The target was a helix-turn-helix protein from Clostridia.

Target sequence: MERPRFDIVASGERMREIRRQRNISVKQVMEYMGFESTQAVYKWEAGKCYPQADNLVALAILYNVSPMELLVEEDRVSSSSCLWGNLFAA

Starting nanobody, numbered sequentially along the chain: DVQLVESGGGLVQPGGSLRLSCAASGDLSGILEMGWYRQAPGKQRELVATIQDEGDTIYADSVKGRFTISRDNAKNTVYLQMNSLRPEDTAVYYCNAYKRGYSGELVDYWGQGTLVTVSS

The two are predicted to dock like this:
């Protein structure tokens, strides 16, 4: 059995996609986690870092998914078109 | 690639009001949030308020109930309405934009700052 390898950028995009499908805002995640800012959530979703293990489990609970659903294996291409925000778009 | 221009600072008496404006220009796609930070002499820059692209707002405890952040999408402008001003609100106020760049990098853009002085 080979150790799975994960795609940090695709995993971040998956986290954002699932969050938006649940109609959960970045602020709501920040408040749930007890963070003082939104920066960690943005970094996870942009693929700059993974949530630490406790944060990954907490996120999975909040989104009502398995922690494995928040990660994407290498060579798996998401077909989802996840548009990044634009503050001033109508 | 994002330019931020603050305006609206000035001298005001305690209990007064000011409205700060931050006009954004350049490539505004990918902005995740904008907001206001302030820095008093001898202190670290601190968060005042942010507005996220999804519309939620976040305020520092010290300004809750007194300050309101808002946006006008037609003018690409974010506002900070400051009411019930106190001498401890005296600081240079900076507009910030937090953007996901084309290559996926996360970048802060800052304005030049506008001075707010609250003094009797």
């Amino acid at each position: 059995m080979e150790r799975p390898r994960f795609d940090i950028v695709a995993s971040g995009e998956r986290m954002r996609e699932i969050r938006r499908q649940r109609n959960i805002s970045v602020k709501q995640v920040m408040e749930y986690m007890g963070f003082e800012s939104t920066q960690a959530v943005y970094k996870w979703e942009a693929g700059k870092c993974y949530p630490q293990a406790d944060n990954l489990v907490a996120l999975a609970i909040l989104y009502n998914v398995s922690p494995m659903e928040l990660l994407v294996e290498e060579d798996r291409v998401s077909s989802s078109s996840c548009l990044w925000g634009n503050l001033f778009a109508a | 690639d994002v330019q931020l221009v603050e305006s609206g600072g000035g001298l005001v008496q305690p209990g007064g009001s000011l409205r700060l404006s931050c006009a954004a220009s350049g490539d505004l796609s990918g902005i995740l949030e904008m907001g206001w930070y302030r820095q008093a002499p001898g202190k670290q820059r601190e968060l005042v308020a942010t507005i996220q692209d999804e519309g939620d707002t976040i305020y520092a405890d010290s300004v809750k109930g007194r300050f309101t952040i808002s946006r006008d999408n037609a003018k690409n402008t974010v506002y900070l309405q400051m009411n019930s001003l106190r001498p401890e609100d005296t600081a240079v106020y900076y507009c910030n934009a937090y953007k996901r760049g084309y290559s996926g990098e996360l970048v802060d853009y800052w304005g030049q700052g506008t001075l707010v002085t609250v003094s009797s």

All structures and binding outcomes here were predicted by computation, and none was measured.

## Candidate 1: positions 52 and 98

The first candidate changed the nanobody's glutamine 52 to asparagine and tyrosine 98 to isoleucine. Gln52, in CDR2, had only grazed the target's Lys27, Thr38, Tyr42 and Leu87. Tyr98, in CDR3, had lain against target Gln39 and Tyr42, hydrogen bonding to the former.

Predicted affinity was far lower, so the starting sequence remained the working design. The model could not place the variant reliably, and neither mutation could be singled out as the cause.

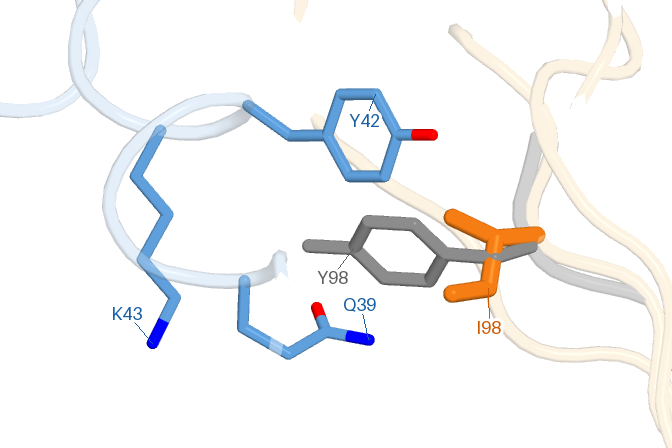
Tyrosine 98 to isoleucine, overlaid on the earlier pose, with the old side chain gray, the new one orange, and target Gln39, Tyr42 and Lys43 blue. Dashes in these pictures mark polar contacts in a single prediction; the text goes by what most predictions agree on, which may be fewer bonds.

## Candidate 2: position 105

In CDR3, glutamate 105 to tyrosine replaced a residue that just reached the target's Lys48.

This candidate ranked worse and was dropped. It had no dependable pose, but giving up a negative charge near a lysine was a plausible cost.

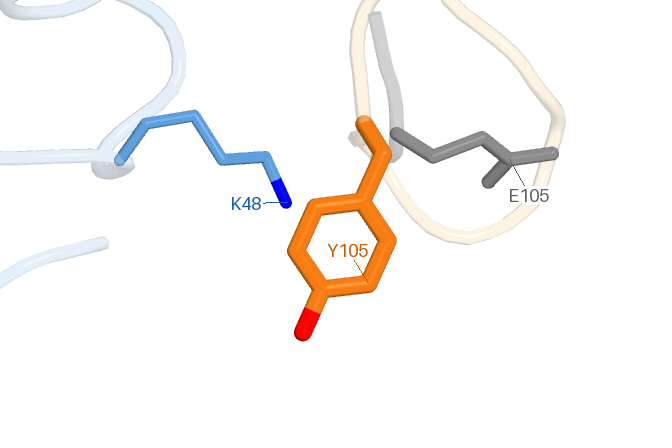
Glutamate 105 to tyrosine, overlaid on the earlier pose near target Lys48.

## Candidate 3: positions 101, 102 and 105

Three CDR3 mutations came together: glycine 101 to leucine, tyrosine 102 to arginine and glutamate 105 to aspartate. Of the old residues, only Glu105 had a persistent target contact, its faint one with Lys48.

The result was a better predicted binder, and it became the working design. Asp105 formed a salt bridge with target Lys48, and the neighboring Leu106 gained contact with target Tyr42. Leu101 and Arg102 made no lasting contacts. The shorter acid probably presented its charge better, although the other mutations might have helped by shaping the loop.

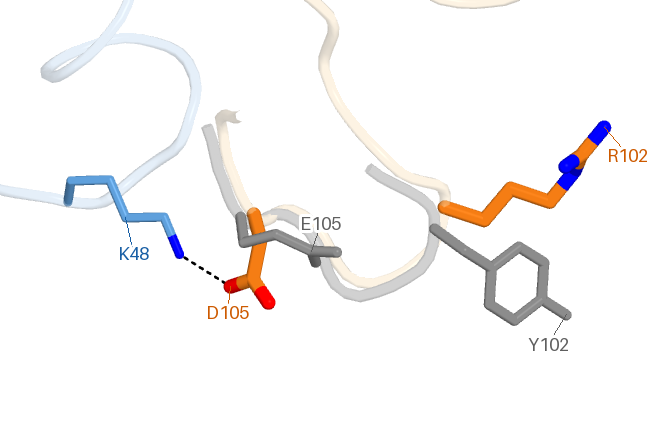
Glutamate 105 to aspartate and tyrosine 102 to arginine, shown with target Lys48.

## Candidate 4: positions 51 and 52

Next came isoleucine 51 to phenylalanine and glutamine 52 to asparagine, both in CDR2. Ile51 had brushed the target's Leu87, and Gln52 had sat loosely by its Lys27, Tyr42 and Leu87.

Predicted affinity was higher, and both mutations were carried forward. Phe51 rested against Leu87, while Asn52 hydrogen bonded to Tyr42, which lost its bond to the nanobody's Glu33. The nanobody's Ile31 also reached target Phe88, and its Asp53 bonded to the backbone of target Gly85. Fuller hydrophobic packing, the rearranged hydrogen bonds or both could have produced the gain.

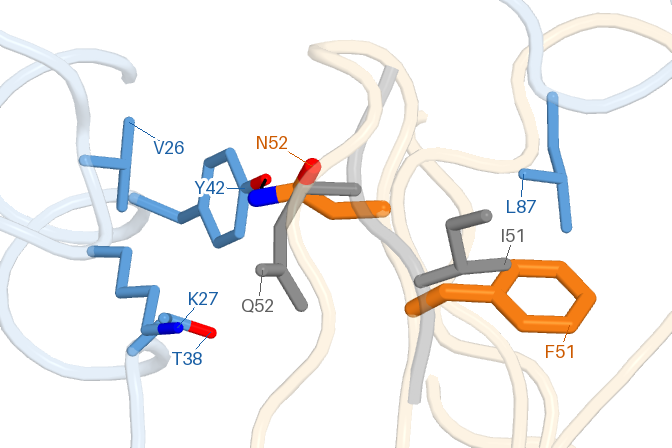
Glutamine 52 to asparagine and isoleucine 51 to phenylalanine, with target Val26, Lys27, Thr38, Tyr42 and Leu87.

## Candidate 5: positions 34 and 108

This candidate paired methionine 34 to phenylalanine with aspartate 108 to proline. Met34, in CDR1, had nestled against target Leu87 and Phe88, while Asp108, in CDR3, had barely met target Gln39.

A large predicted loss ruled it out. Neither new residue held a target contact, and the nanobody shifted, separating its Leu28 from Phe88 and its Ile31 from Leu87. A rigid ring replacing flexible methionine, or a proline constraining the backbone, could each have disturbed the loops.

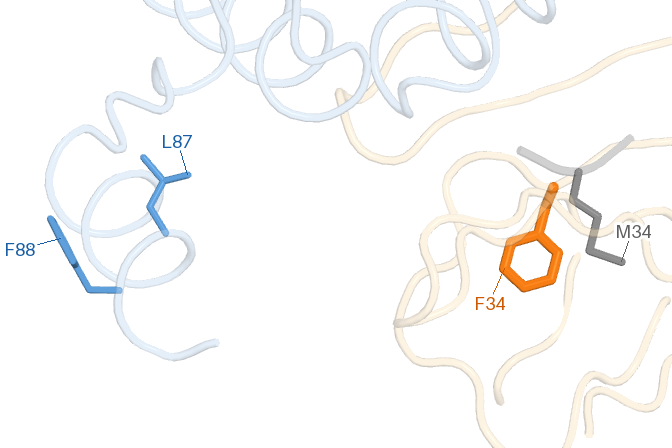
Methionine 34 to phenylalanine, shown with target Leu87 and Phe88.

## Candidate 6: positions 32 and 104

Here the mutations were leucine 32 to phenylalanine in CDR1 and glycine 104 to valine in CDR3. Leu32 had touched the target's Tyr42 and Trp84, and the backbone of Gly104 had hydrogen bonded to its Lys48.

By the model, this candidate was much less likely to bind, and it was discarded. Phe32 kept only Tyr42, while Val104 lost the bond to Lys48 and touched target Val9 instead. Either bulkier side chain might have fitted poorly, and new contacts elsewhere did not compensate.

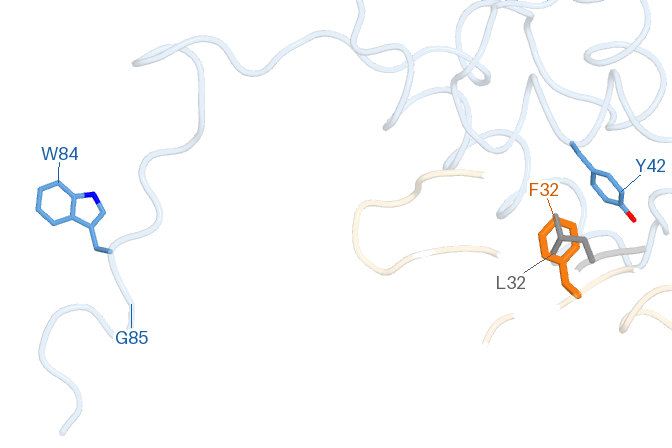
Leucine 32 to phenylalanine, shown with target Tyr42, Trp84 and Gly85.

## Candidate 7: positions 51 and 56

In CDR2, a reversion of phenylalanine 51 to isoleucine accompanied aspartate 56 to serine. Phe51 had leaned on target Leu87, and Asp56 had hydrogen bonded to target Ser25 while lying along Lys27.

The pair ranked far worse and was not kept. No convincing pose emerged. Less hydrophobic bulk at 51 and a missing charge at 56 were both possible causes.

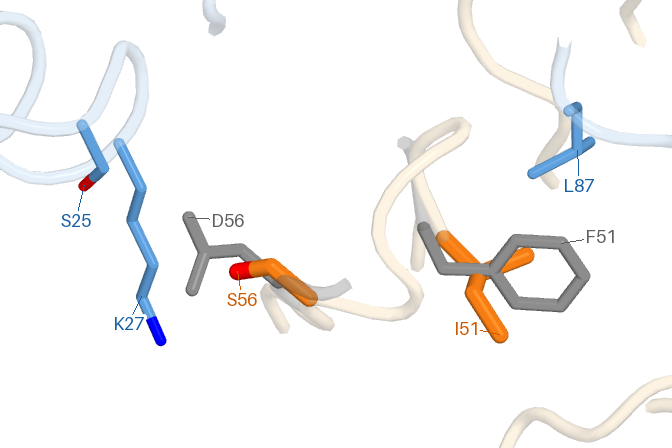
Aspartate 56 to serine and phenylalanine 51 to isoleucine, overlaid on the earlier pose with target Ser25, Lys27 and Leu87.

## Candidate 8: positions 32, 52 and 106

This candidate combined leucine 32 to phenylalanine, asparagine 52 to leucine and leucine 106 to phenylalanine. All three old residues had met the target's Tyr42, Asn52 through a hydrogen bond. Leu32 had also touched target Trp84, and Leu106 target Lys43 and Ala46.

It was a far poorer predicted binder, leaving the working design unchanged. The model found no settled arrangement. Adding two rings around Tyr42 while removing a polar partner may have crowded that patch.

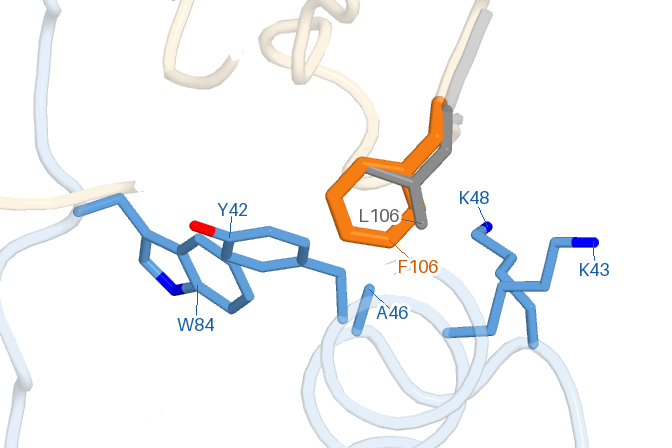
Leucine 106 to phenylalanine, overlaid on the earlier pose with target Tyr42, Lys43, Ala46, Lys48 and Trp84.

## Candidate 9: position 56

Aspartate 56 to asparagine was tested alone, altering the CDR2 residue that bonded to target Ser25 and lay against Lys27.

Predicted affinity fell sharply, and the aspartate stayed. The variant had no reliable pose. Asparagine is about the same size and can still hydrogen bond, so the negative charge beside Lys27 was probably what mattered. That also fitted the result with serine in candidate 7.

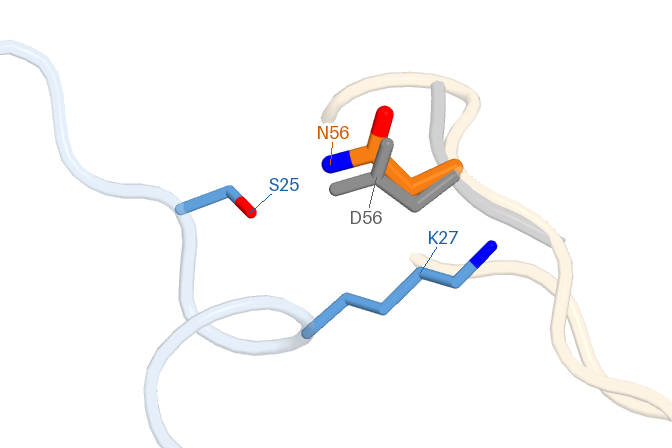
Aspartate 56 to asparagine, overlaid on the earlier pose with target Ser25 and Lys27.

## Candidate 10: position 108

Aspartate 108 to histidine changed a CDR3 residue that only skimmed the target's Gln39.

The candidate ranked worse and was set aside. His108 did hydrogen bond to Gln39, and the nanobody's Glu33 regained its bond to target Tyr42. However, its Ile31 and framework Arg71 lost bonds to the backbone of target Leu87, and Ile31 left Phe88. The local gain apparently did not repay the changes elsewhere.

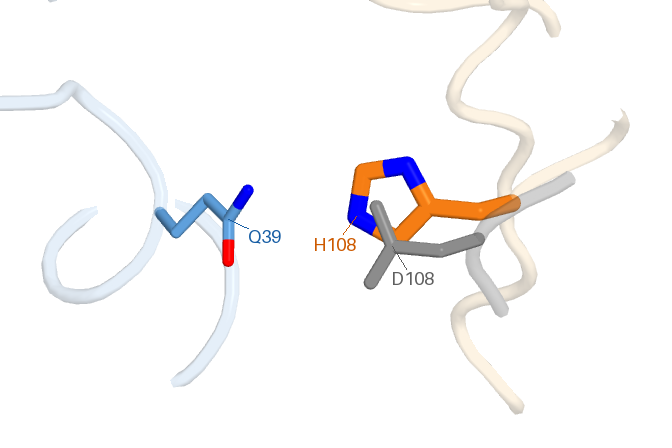
Aspartate 108 to histidine, shown with target Gln39.

## Candidate 11: position 32

Leucine 32 to phenylalanine was now tried by itself, at the CDR1 site touching target Tyr42 and Trp84.

The predicted loss was large, so leucine was retained. Phe32 contacted only Tyr42, and the pose moved, with the nanobody's Leu28 leaving target Phe88 and its Ile31 leaving Leu87. New polar contacts from its Glu33, Glu54 and Asp56 did not offset the loss. The ring seemed to fit poorly beside Tyr42, which could also have accounted for candidates 6 and 8.

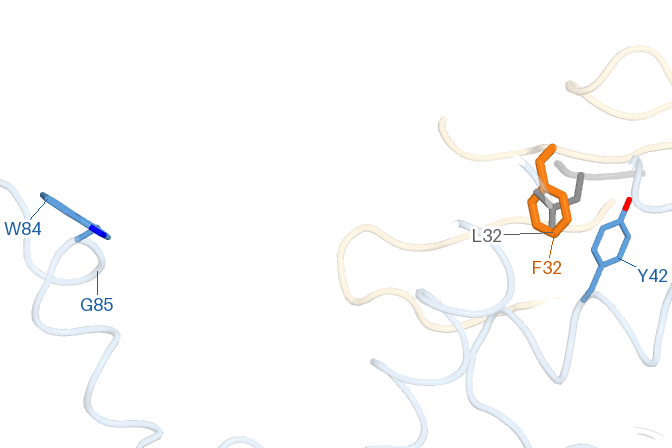
Leucine 32 to phenylalanine as a single mutation, with target Tyr42, Trp84 and Gly85.

## Candidate 12: position 33

Glutamate 33 to serine shortened a CDR1 side chain that had hydrogen bonded to the target's Thr38.

This made a much poorer predicted binder, which was rejected. Its placement was uncertain, but serine probably lacked the reach, and perhaps the charge, to replace glutamate.

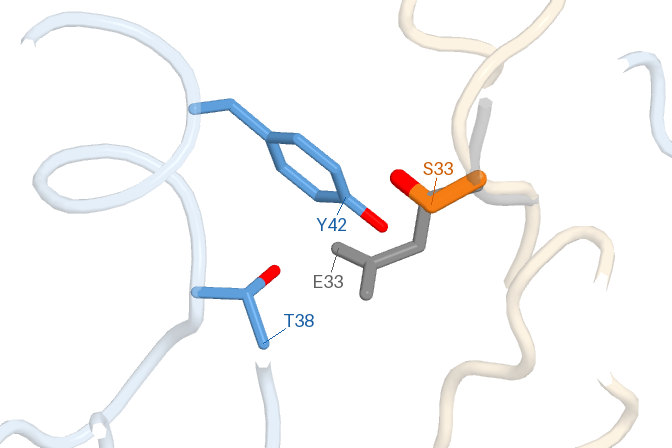
Glutamate 33 to serine, overlaid on the earlier pose with target Thr38 and Tyr42.

## Candidate 13: positions 33, 54 and 98

Each CDR received a mutation: glutamate 33 to tyrosine, glutamate 54 to valine and tyrosine 98 to tryptophan. Glu33 had bonded to target Thr38. Glu54 had formed a salt bridge with target Arg19 and a hydrogen bond to the backbone of Val26, and Tyr98 had covered target Gln39 and Tyr42.

The trio ranked far worse and went no further. No trustworthy pose was found. Losing two engaged acids was a likely burden, though the larger ring at 98 could also have contributed.

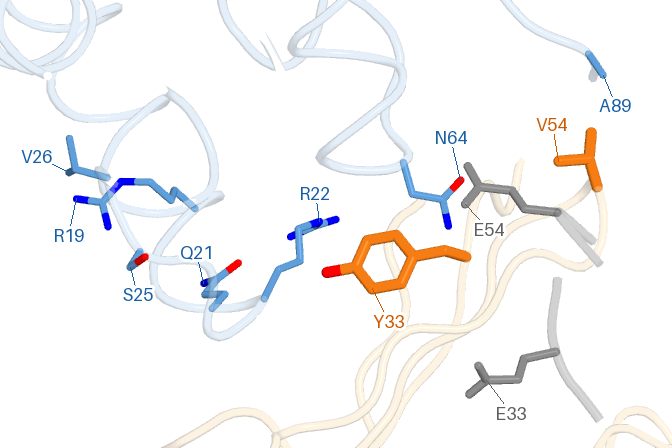
Glutamate 54 to valine and glutamate 33 to tyrosine, with target residues including Arg19, Ser25 and Val26.

## Candidate 14: positions 52, 98 and 106

The mutations here were asparagine 52 to tyrosine, tyrosine 98 to alanine and leucine 106 to tryptophan. Asn52 had hydrogen bonded to target Tyr42. The other two had pressed against that same ring, with Tyr98 also touching target Gln39, and Leu106 target Lys43 and Ala46.

The model judged binding far less likely, and the working design stood. Without a credible pose, crowding at 52 or 106 could not be distinguished from a gap left at 98.

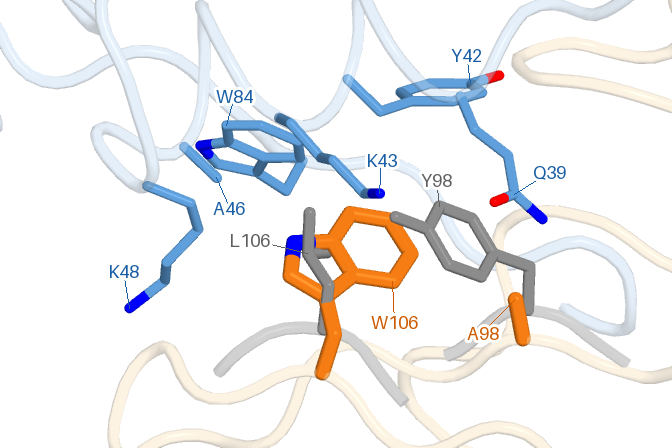
Leucine 106 to tryptophan and tyrosine 98 to alanine, overlaid on the earlier pose with target residues including Gln39, Tyr42, Lys43 and Ala46.

## Candidate 15: positions 53 and 105

Aspartate 53 to glutamate was combined with aspartate 105 to serine. Asp53, in CDR2, had hydrogen bonded to the target's Tyr42 and Gly85 backbone, and Asp105 had made the salt bridge to its Lys48.

Predicted affinity was much lower, so both aspartates remained. The complex could not be modelled with confidence. Serine could not have preserved the salt bridge, and the longer acid at 53 may have misplaced its hydrogen bonds.

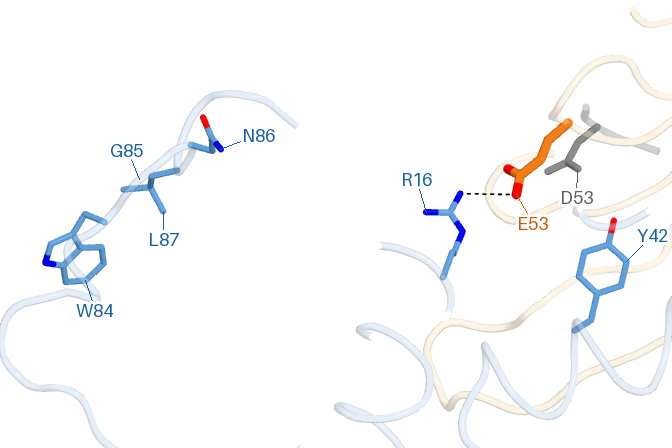
Aspartate 53 to glutamate, with target residues including Arg16, Tyr42 and Gly85.

## Candidate 16: positions 52 and 98

This candidate reverted asparagine 52 to glutamine and changed tyrosine 98 to phenylalanine. Asn52 had bonded to target Tyr42, and Tyr98 had rested on target Gln39 and Tyr42.

It was a poorer predicted binder and was not adopted. Both new residues preserved those contacts, and the nanobody's Glu54 even gained a salt bridge with target Arg16. The contacts did not explain the loss.

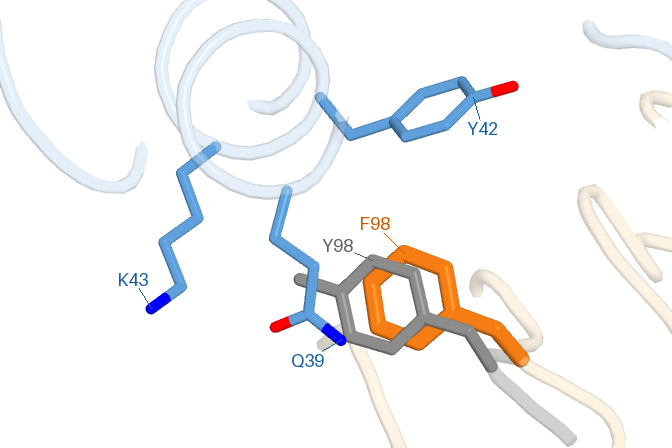
Tyrosine 98 to phenylalanine, shown with target Gln39, Tyr42 and Lys43.

## Candidate 17: position 98

Tyrosine 98 to isoleucine was made alone, removing the CDR3 ring that lay against target Gln39 and Tyr42.

This brought a predicted gain and a new working design. Ile98 touched only Tyr42, and the pose shifted. The nanobody's framework Tyr37 now hydrogen bonded to Gln39, and its Glu33 packed against target Thr38 and bonded to Tyr42 again. Meanwhile, its Leu28 and Ile31 let go of target Phe88 and Leu87, respectively. The smaller side chain may have let the nanobody settle closer around Thr38 and Gln39.

Candidate 1 had carried both Ile98 and Asn52 yet ranked far worse, so their effect evidently depended on the other mutations acquired since.

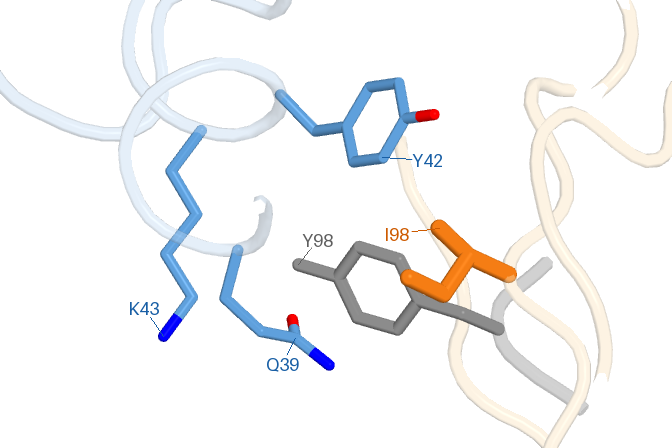
Tyrosine 98 to isoleucine as a single mutation, with target Gln39, Tyr42 and Lys43.

## Candidate 18: position 106

Leucine 106 to tryptophan enlarged the CDR3 side chain that sat against target Tyr42, Lys43 and Ala46.

The candidate ranked worse, and leucine stayed. Trp106 kept all those contacts and added target Lys48, so lost packing was not the explanation. The ring may have fitted this helix surface awkwardly, consistent with candidates 8 and 14.

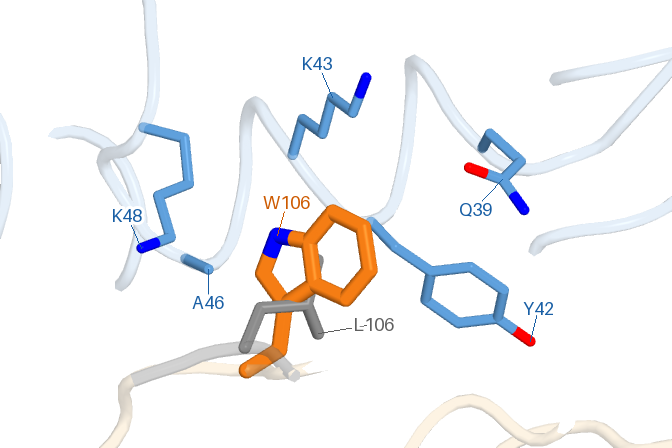
Leucine 106 to tryptophan, shown with target Gln39, Tyr42, Lys43, Ala46 and Lys48.

## The final design and the target's preferences

Candidate 17 was the best overall, ranking far better than the start, with a moderately confident predicted interface. It carried Phe51, Asn52, Ile98, Leu101, Arg102 and Asp105.

Final sequence: DVQLVESGGGLVQPGGSLRLSCAASGDLSGILEMGWYRQAPGKQRELVATFNDEGDTIYADSVKGRFTISRDNAKNTVYLQMNSLRPEDTAVYYCNAIKRLRSGDLVDYWGQGTLVTVSS

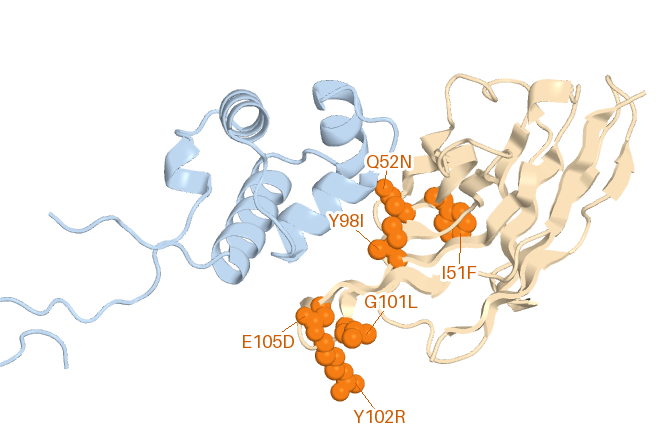
The whole final complex, with the target pale blue, the nanobody pale orange and side chains that differ from the start as orange spheres.

The predictions favored medium-sized aliphatic side chains around the target's Tyr42: the nanobody's Leu32, Ile98 and Leu106, the last also covering target Lys43 and Ala46. Around that core they favored well-placed acids, with Glu33 bonding to target Thr38 and Tyr42, Glu54 pairing with Arg19, Asp56 sitting by Ser25 and Lys27, and Asp105 pairing with Lys48. Single mutations supported Glu33, Asp56 and Asp105's negative charge to differing degrees, while Glu54 was only changed alongside other residues.

The nanobody's Thr57 and Ile58 added contacts at target Lys27 and Met30, and its framework Tyr37 and Leu47 met target Gln39 and Ser37. Phe51 and Asn52 had helped as a pair, although the final interface no longer featured them or the target's Trp84 to Phe88 stretch. The nanobody's Arg100 remained close to the like-charged target Arg16, an untested possible weakness.

By the model, the changes to avoid were aromatic rings at 32 or 106, histidine at 108, and neutral replacements for the interface acids. Fit and charge appeared to matter more than simply adding contacts.